Interviewer: The site we are looking at has a tryptophan in one of its helices, next to a loop. The target is C-X-C motif chemokine 13-like isoform X2 from Acipenser, or possibly one domain of it.

Its sequence is: MTIKMRLFLLALSACYISAVYAGLPFSNDPKCRCVTQTSAKMNPKTFDHIEMIPRGARCGKVEIIVTLKNKHIVCVNPEAMWIQHVIKTLIQRRNTTE

The starting design, an 84-residue minibinder, is: PNIARYERYFKRILERNSEKKRKRYKKRIDRFLYYLRIAMEEGSDEAKDKAEDAIWDVFMELDDKDIDYEEFDELMQDLLDFIQ

Folding the sequences together gives this model.
Amino acid sequence: MTIKMRLFLLALSACYISAVYAGLPFSNDPKCRCVTQTSAKMNPKTFDHIEMIPRGARCGKVEIIVTLKNKHIVCVNPEAMWIQHVIKTLIQRRNTTE
Amino acid sequence: PNIARYERYFKRILERNSEKKRKRYKKRIDRFLYYLRIAMEEGSDEAKDKAEDAIWDVFMELDDKDIDYEEFDELMQDLLDFIQ
């Protein structure tokens, strides 16, 4: 009885270790933070901050993530003309005032 | 900043558009030019903040096809350099 119990626990342990090892997110699986993006024009007065994530190993596209003053988070399509203008003016302005 | 340059830029936009769009655009543009002029004359942080808010309202009101973004970017950067 004790031997069957130990074999059963070892089998469960091996299964658990295998599942954890196979599911580790540290395998550098490419993941973008944005699932969907909006191209709709938004008023920059409502923005709390803008995070611009360049192309990299985790995500092959540029991501623009906006946190609004009401705490909502919105992903903006980087190819929309209005956001390119907003980032250019706001980022360049902040860089020159440092 | 050169307020006449902003006036010329917006005048071209107004002249190319219908009377309905012109009225809608002009309301926002006039408010911006008003606060920009006060900010240049007085230099107060309040007037500068209102001018910045007003230009973003103009940005939202204008249809994207009516915006020449290359020139608008230059005007906006000059404005933001002025107001810091």

How do they meet?

Designer: That tryptophan is the target's W82. The binder's third helix lies against it and against the target's K41 to K45, while the fourth helix follows the target from M81 to R93. All structures here come from models, and all effects on binding are computed from them rather than measured.

Interviewer: Each design is compared with the parent, the best so far. Binder Q77, in the fourth helix, grazes the target's K88, T89 and Q92. Briefly: Q77->N and predicted binding?

Designer: No real effect, so the parent stays. N77 grazes the target's T89 and R93, and binder M76 loses contact with the target's H85. Shortening an amide that makes such light contact probably costs little.

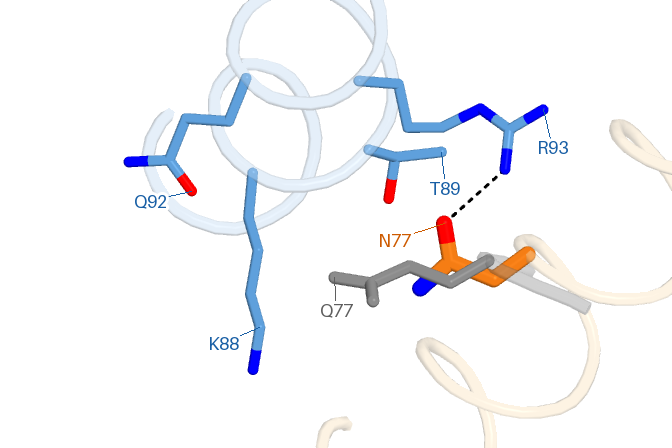
Q77->N near the target's K88, T89, Q92 and R93, with the old side chain gray, the new one orange and target residues blue. In every panel, a dashed line is a polar contact in that particular model; the text goes by what most predictions agree on, which may be fewer bonds.

Interviewer: Binder Y69, in the same helix, rests on the target's M81 and H85. What is the expected outcome of Y69->F?

Designer: Probably improved binding, and this becomes the parent. F69 keeps those contacts and adds the target's W82, although binder W56 loses the target's K45, and binder F59 and F72 lose its H85. Without the hydroxyl, the ring likely suits the nonpolar methionine and tryptophan better.

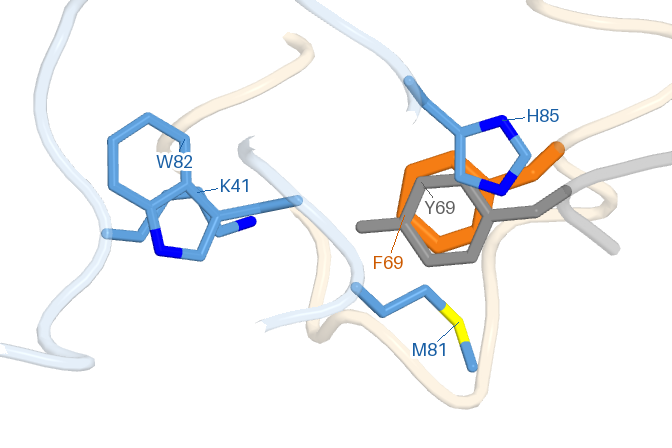
Y69->F with the target's K41, M81, W82 and H85.

Interviewer: F69 now lies against the target's M81, W82 and H85, and binder L80, farther along the helix, brushes its T89. Should I prioritize F69->H with L80->W?

Designer: No, predicted binding falls. H69 retains only the target's H85, while W80 reaches its T89, L90 and R93. Binder D73 gains contact with T89 but loses its salt bridge to the target's K88. The smaller, more polar ring at 69 may give up useful packing, but either replacement could be responsible.

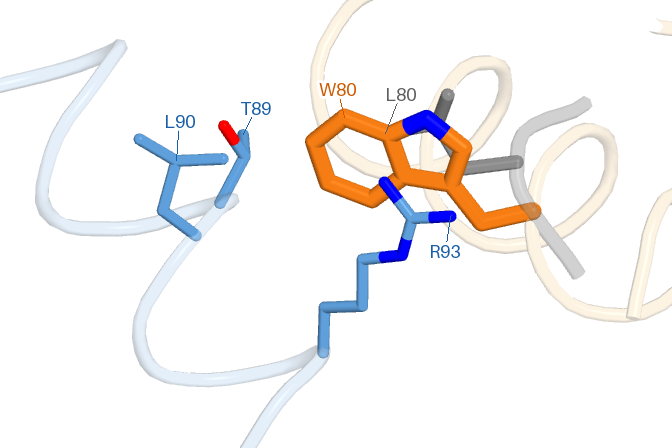
L80->W with the target's T89, L90 and R93.

Interviewer: Binder F59, in the third helix, sits against the target's K41, P44, W82 and V86, with a backbone hydrogen bond to K41. Q77 skims the target's K88 and Q92. Real talk, is F59->D with Q77->K bad news?

Designer: Yes, predicted binding suffers badly, and the model finds no convincing placement for the binder. A charged aspartate in a largely nonpolar pocket is a plausible cause, though the new lysine near the target's K88 may contribute.

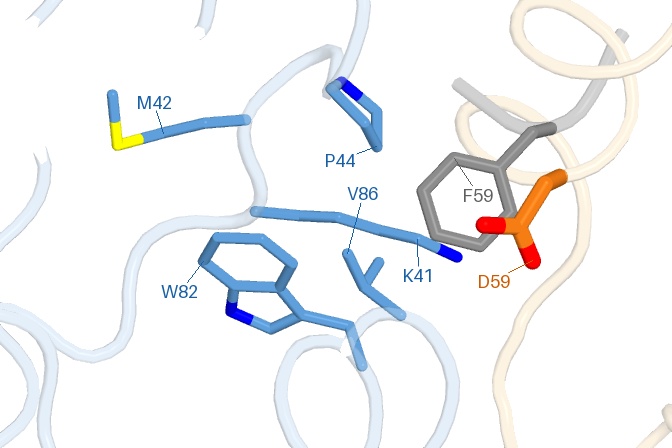
F59->D with the target's K41, M42, P44, W82 and V86.

Interviewer: Binder E70, in the fourth helix, has no lasting contact with the target. What's the predicted outcome of E70->A?

Designer: No meaningful shift, so it is left out. A70 is also clear of the target, which probably explains the result. Elsewhere, binder W56 picks up the target's K45 and L90 without evident benefit.

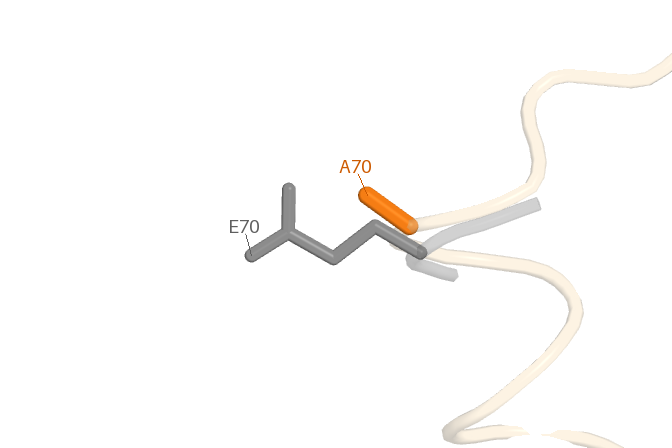
E70->A, with no target residue close enough to draw.

Interviewer: Binder R31, in the second helix, also makes no regular contact. Is R31->E predicted to be better, worse or the same as the parent?

Designer: About the same, and we keep R31. The glutamate stays away from the interface too, though binder D64 now leans on the target's K41. The position seems too remote for a charge reversal to matter.

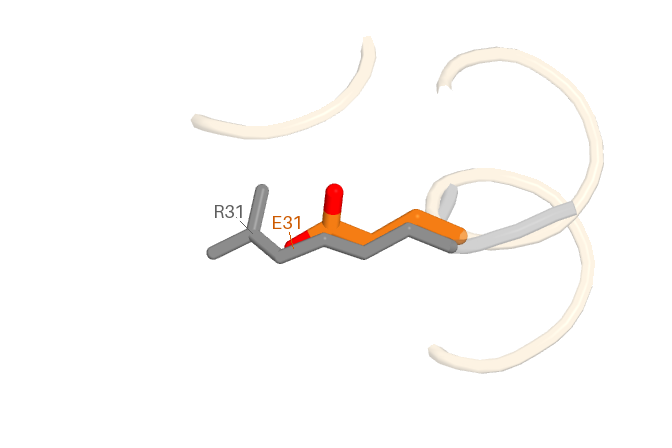
R31->E, with no target residue near enough to show.

Interviewer: L80 only brushes the target's T89, and Q84, at the binder's tip, only brushes its R93. Briefly: L80->I with Q84->T?

Designer: The pair improves predicted binding and gives a new parent. I80 nestles against the target's T89, Q92 and R93. T84 rests on R93 and hydrogen bonds to the target's T96. Binder W56 also gains the target's V86 and T89, and binder D81 bonds to its Q92. These compact, branched side chains may seat the binder's end more closely, but I cannot divide the credit.

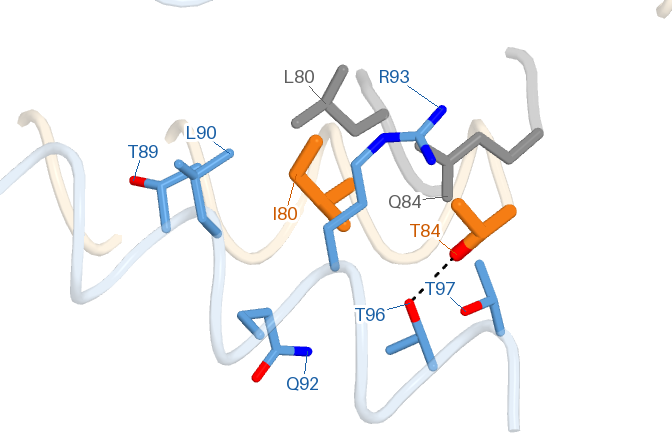
L80->I and Q84->T with the target's T89, Q92, R93 and T96.

Interviewer: Binder M60, in the third helix, lies along the target's K41, M42 and N43. D64, in the following loop, touches K41 and forms a salt bridge with it. What do you expect from M60->F with D64->K?

Designer: Probably greatly diminished binding, with no reliable pose. A rigid ring may not follow the target's loop as flexible methionine does, and K64 would put a positive charge beside the target's lysine. Either could do the damage.

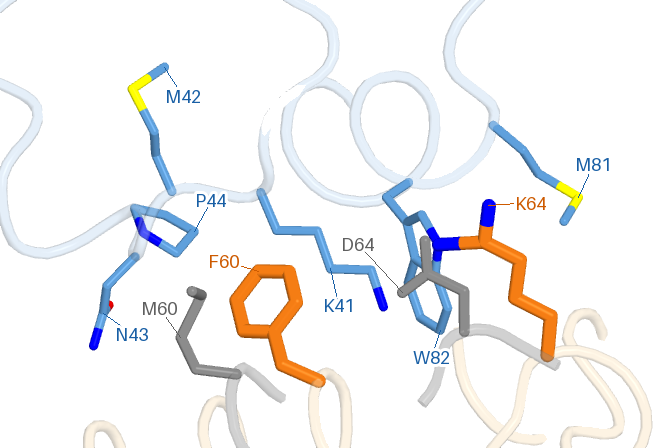
M60->F and D64->K with the target's K41, M42, N43 and P44.

Interviewer: Back to F59, among the target's K41, P44, W82 and V86. Should I prioritize F59->V on its own?

Designer: No, predicted binding falls steeply, and no trustworthy complex emerges. Valine is nonpolar, so that property alone is not enough. The pocket likely needs the reach and broad face of the ring, which aspartate also lacks.

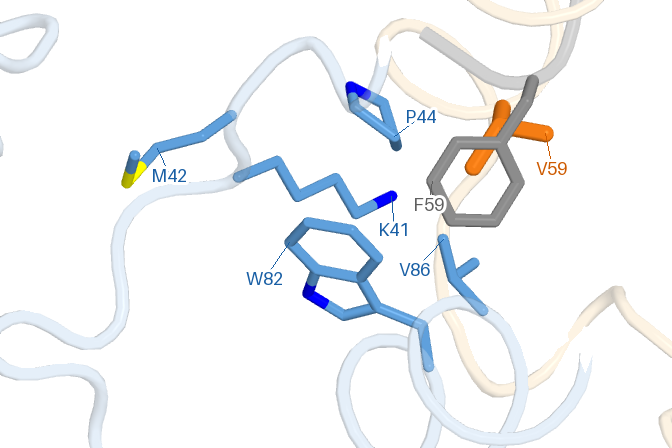
F59->V with the target's K41, M42, P44, W82 and V86.

Interviewer: D64 still touches the target's K41 and pairs with its charge. Real talk, is D64->T bad news?

Designer: No, good news: predicted binding rises, and this is the new parent. Yet T64 merely grazes K41, the salt bridge is gone, and binder D57 loses a hydrogen bond to the target's N43. The contacts do not explain the gain. Exposed salt bridges can be worth little, because water already satisfies both charges.

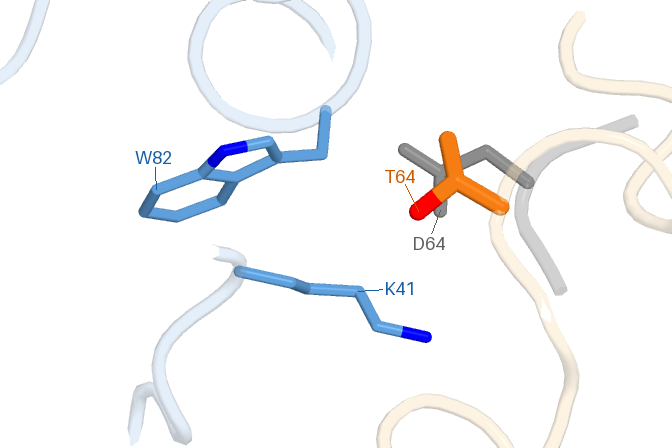
D64->T with the target's K41 and W82.

Interviewer: M60 lines the target's K41, M42 and N43, and binder D63, in the loop, just reaches K41. What's the predicted outcome of M60->Y with D63->W?

Designer: A large reduction, with no dependable binding arrangement. Both designs with a ring at 60 fare badly, which suggests crowding against the target's loop. Each carries a second replacement, though, and the bulky tryptophan could be the problem here.

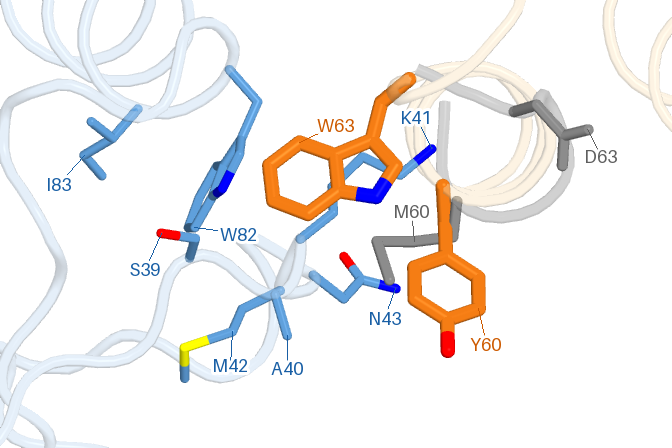
M60->Y and D63->W laid onto the parent's pose, with the target's K41, M42, N43 and W82.

Interviewer: Binder E52, in the third helix, forms a salt bridge with the target's R93. Binder D73 touches and hydrogen bonds to its H85, and pairs with its K88. Is E52->R with D73->N better, worse or the same?

Designer: Far worse in the prediction, and the model cannot settle on a pose. R52 would face another arginine, and N73 lacks the charge to pair with K88. Losing both acids probably suits this basic surface poorly, though their separate effects are unknown.

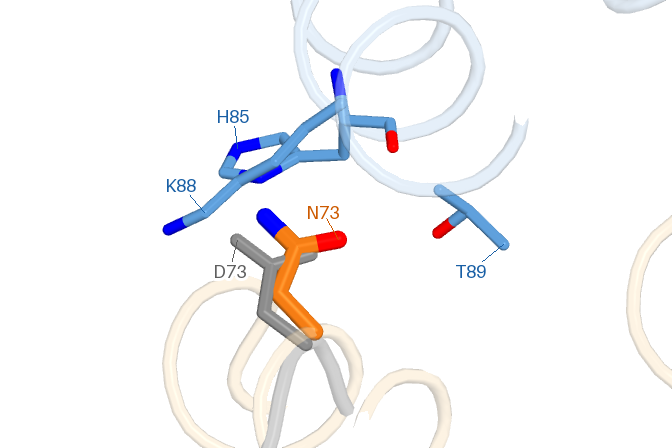
D73->N, in the variant laid onto the parent's pose, with the target's H85, K88 and T89.

Interviewer: Binder Y9, in the first helix, has no consistent target contact. Briefly: Y9->F?

Designer: No appreciable predicted effect, so Y9 stays. F9 is likewise off the interface, where removing a hydroxyl presumably changes nothing for the target.

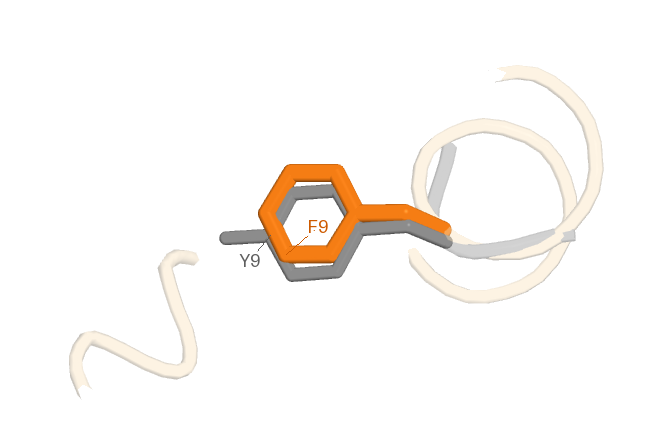
Y9->F, with no target residue within drawing range.

Interviewer: Binder L62, in the loop, makes a backbone hydrogen bond to the target's K41. T84 rests on its R93 and T96 and bonds to T96. What is expected of L62->I with T84->Q?

Designer: Probably diminished binding. I62 keeps the backbone bond, but Q84 retains only R93. Binder I80 loses the target's T89 and Q92, and F69 loses its W82. This fits the idea that threonine helps seat the binder's end, although branching at 62 might also disturb the loop.

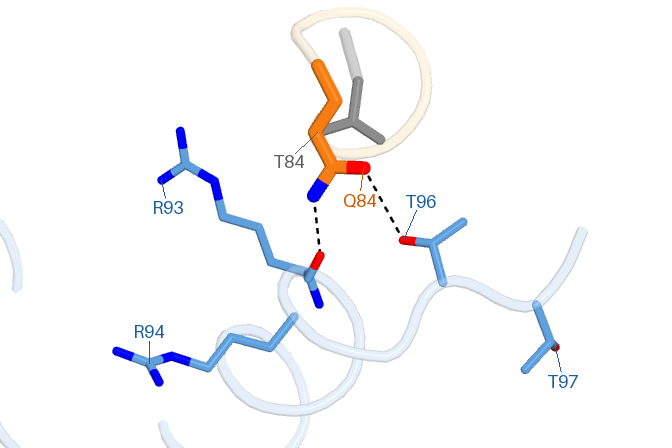
T84->Q with the target's R93, R94, T96 and T97.

Interviewer: Binder D81, in the fourth helix, hydrogen bonds to the target's Q92. Should I prioritize D81->R?

Designer: No particular reason; predicted binding is about unchanged, and the parent stands. R81 only skims Q92, so that hydrogen bond appears dispensable.

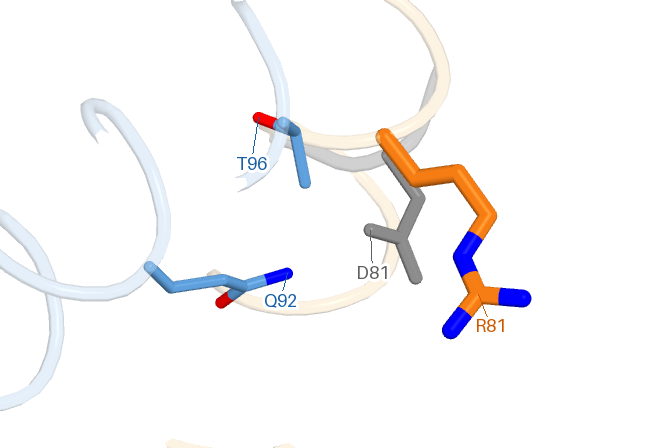
D81->R with the target's Q92 and T96.

Interviewer: E52 pairs with the target's R93, and its binder neighbor D53 lies against the target's K45. Real talk, is E52->D with D53->N bad news?

Designer: Yes, predicted binding suffers greatly. D52 still pairs with R93 and N53 still touches K45. The one loss is binder D81's bond to the target's Q92, so the contacts hardly explain the drop. A shorter reach at 52 or lost charge at 53 might matter.

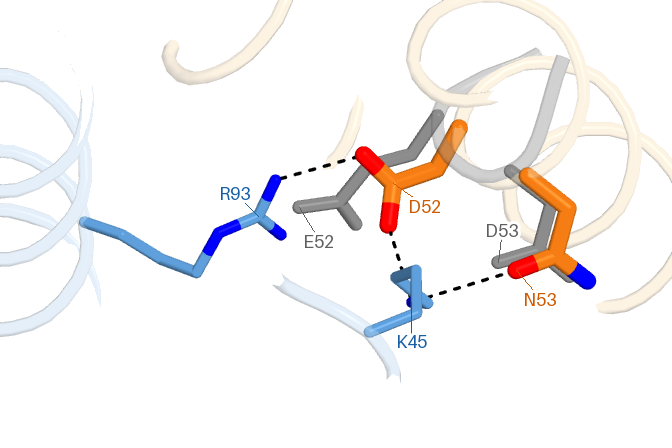
E52->D and D53->N with the target's K45 and R93.

Interviewer: Which design comes out best overall?

Designer: The one carrying D64->T, Y69->F, L80->I and Q84->T. It is predicted to bind far better than the start, with a confidently modelled interface.

Its sequence is: PNIARYERYFKRILERNSEKKRKRYKKRIDRFLYYLRIAMEEGSDEAKDKAEDAIWDVFMELDTKDIDFEEFDELMQDLIDFIT

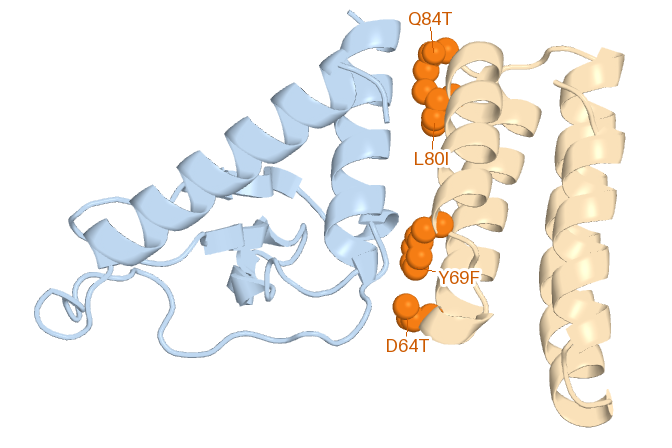
The final complex, with the target pale blue, the binder pale orange and side chains that differ from the start as orange spheres.

Interviewer: So what does this target want from a binder?

Designer: The predictions favor aromatic packing around the target's W82, from binder F59 and F69, with W56 covering the target's P44, K45, V86 and T89. Flexible M60 and the backbone at 59 and 62 hold the target's loop around K41, and threonine does better than aspartate at 64. At the other end, they favor compact I80 and T84 together against the target's T89 to T96.

They also favor keeping binder E52, D53, D57 and D73 opposite the target's R93, K45 and K88, though none is tested alone. The clearest thing to avoid is a small side chain at 59. Rings at 60 and shortened, neutralized or reversed acids at 52, 53 and 73 are suspect, on evidence from paired replacements. The changes at 9, 31, 70 and 81, and asparagine at 77, offer no predicted gain.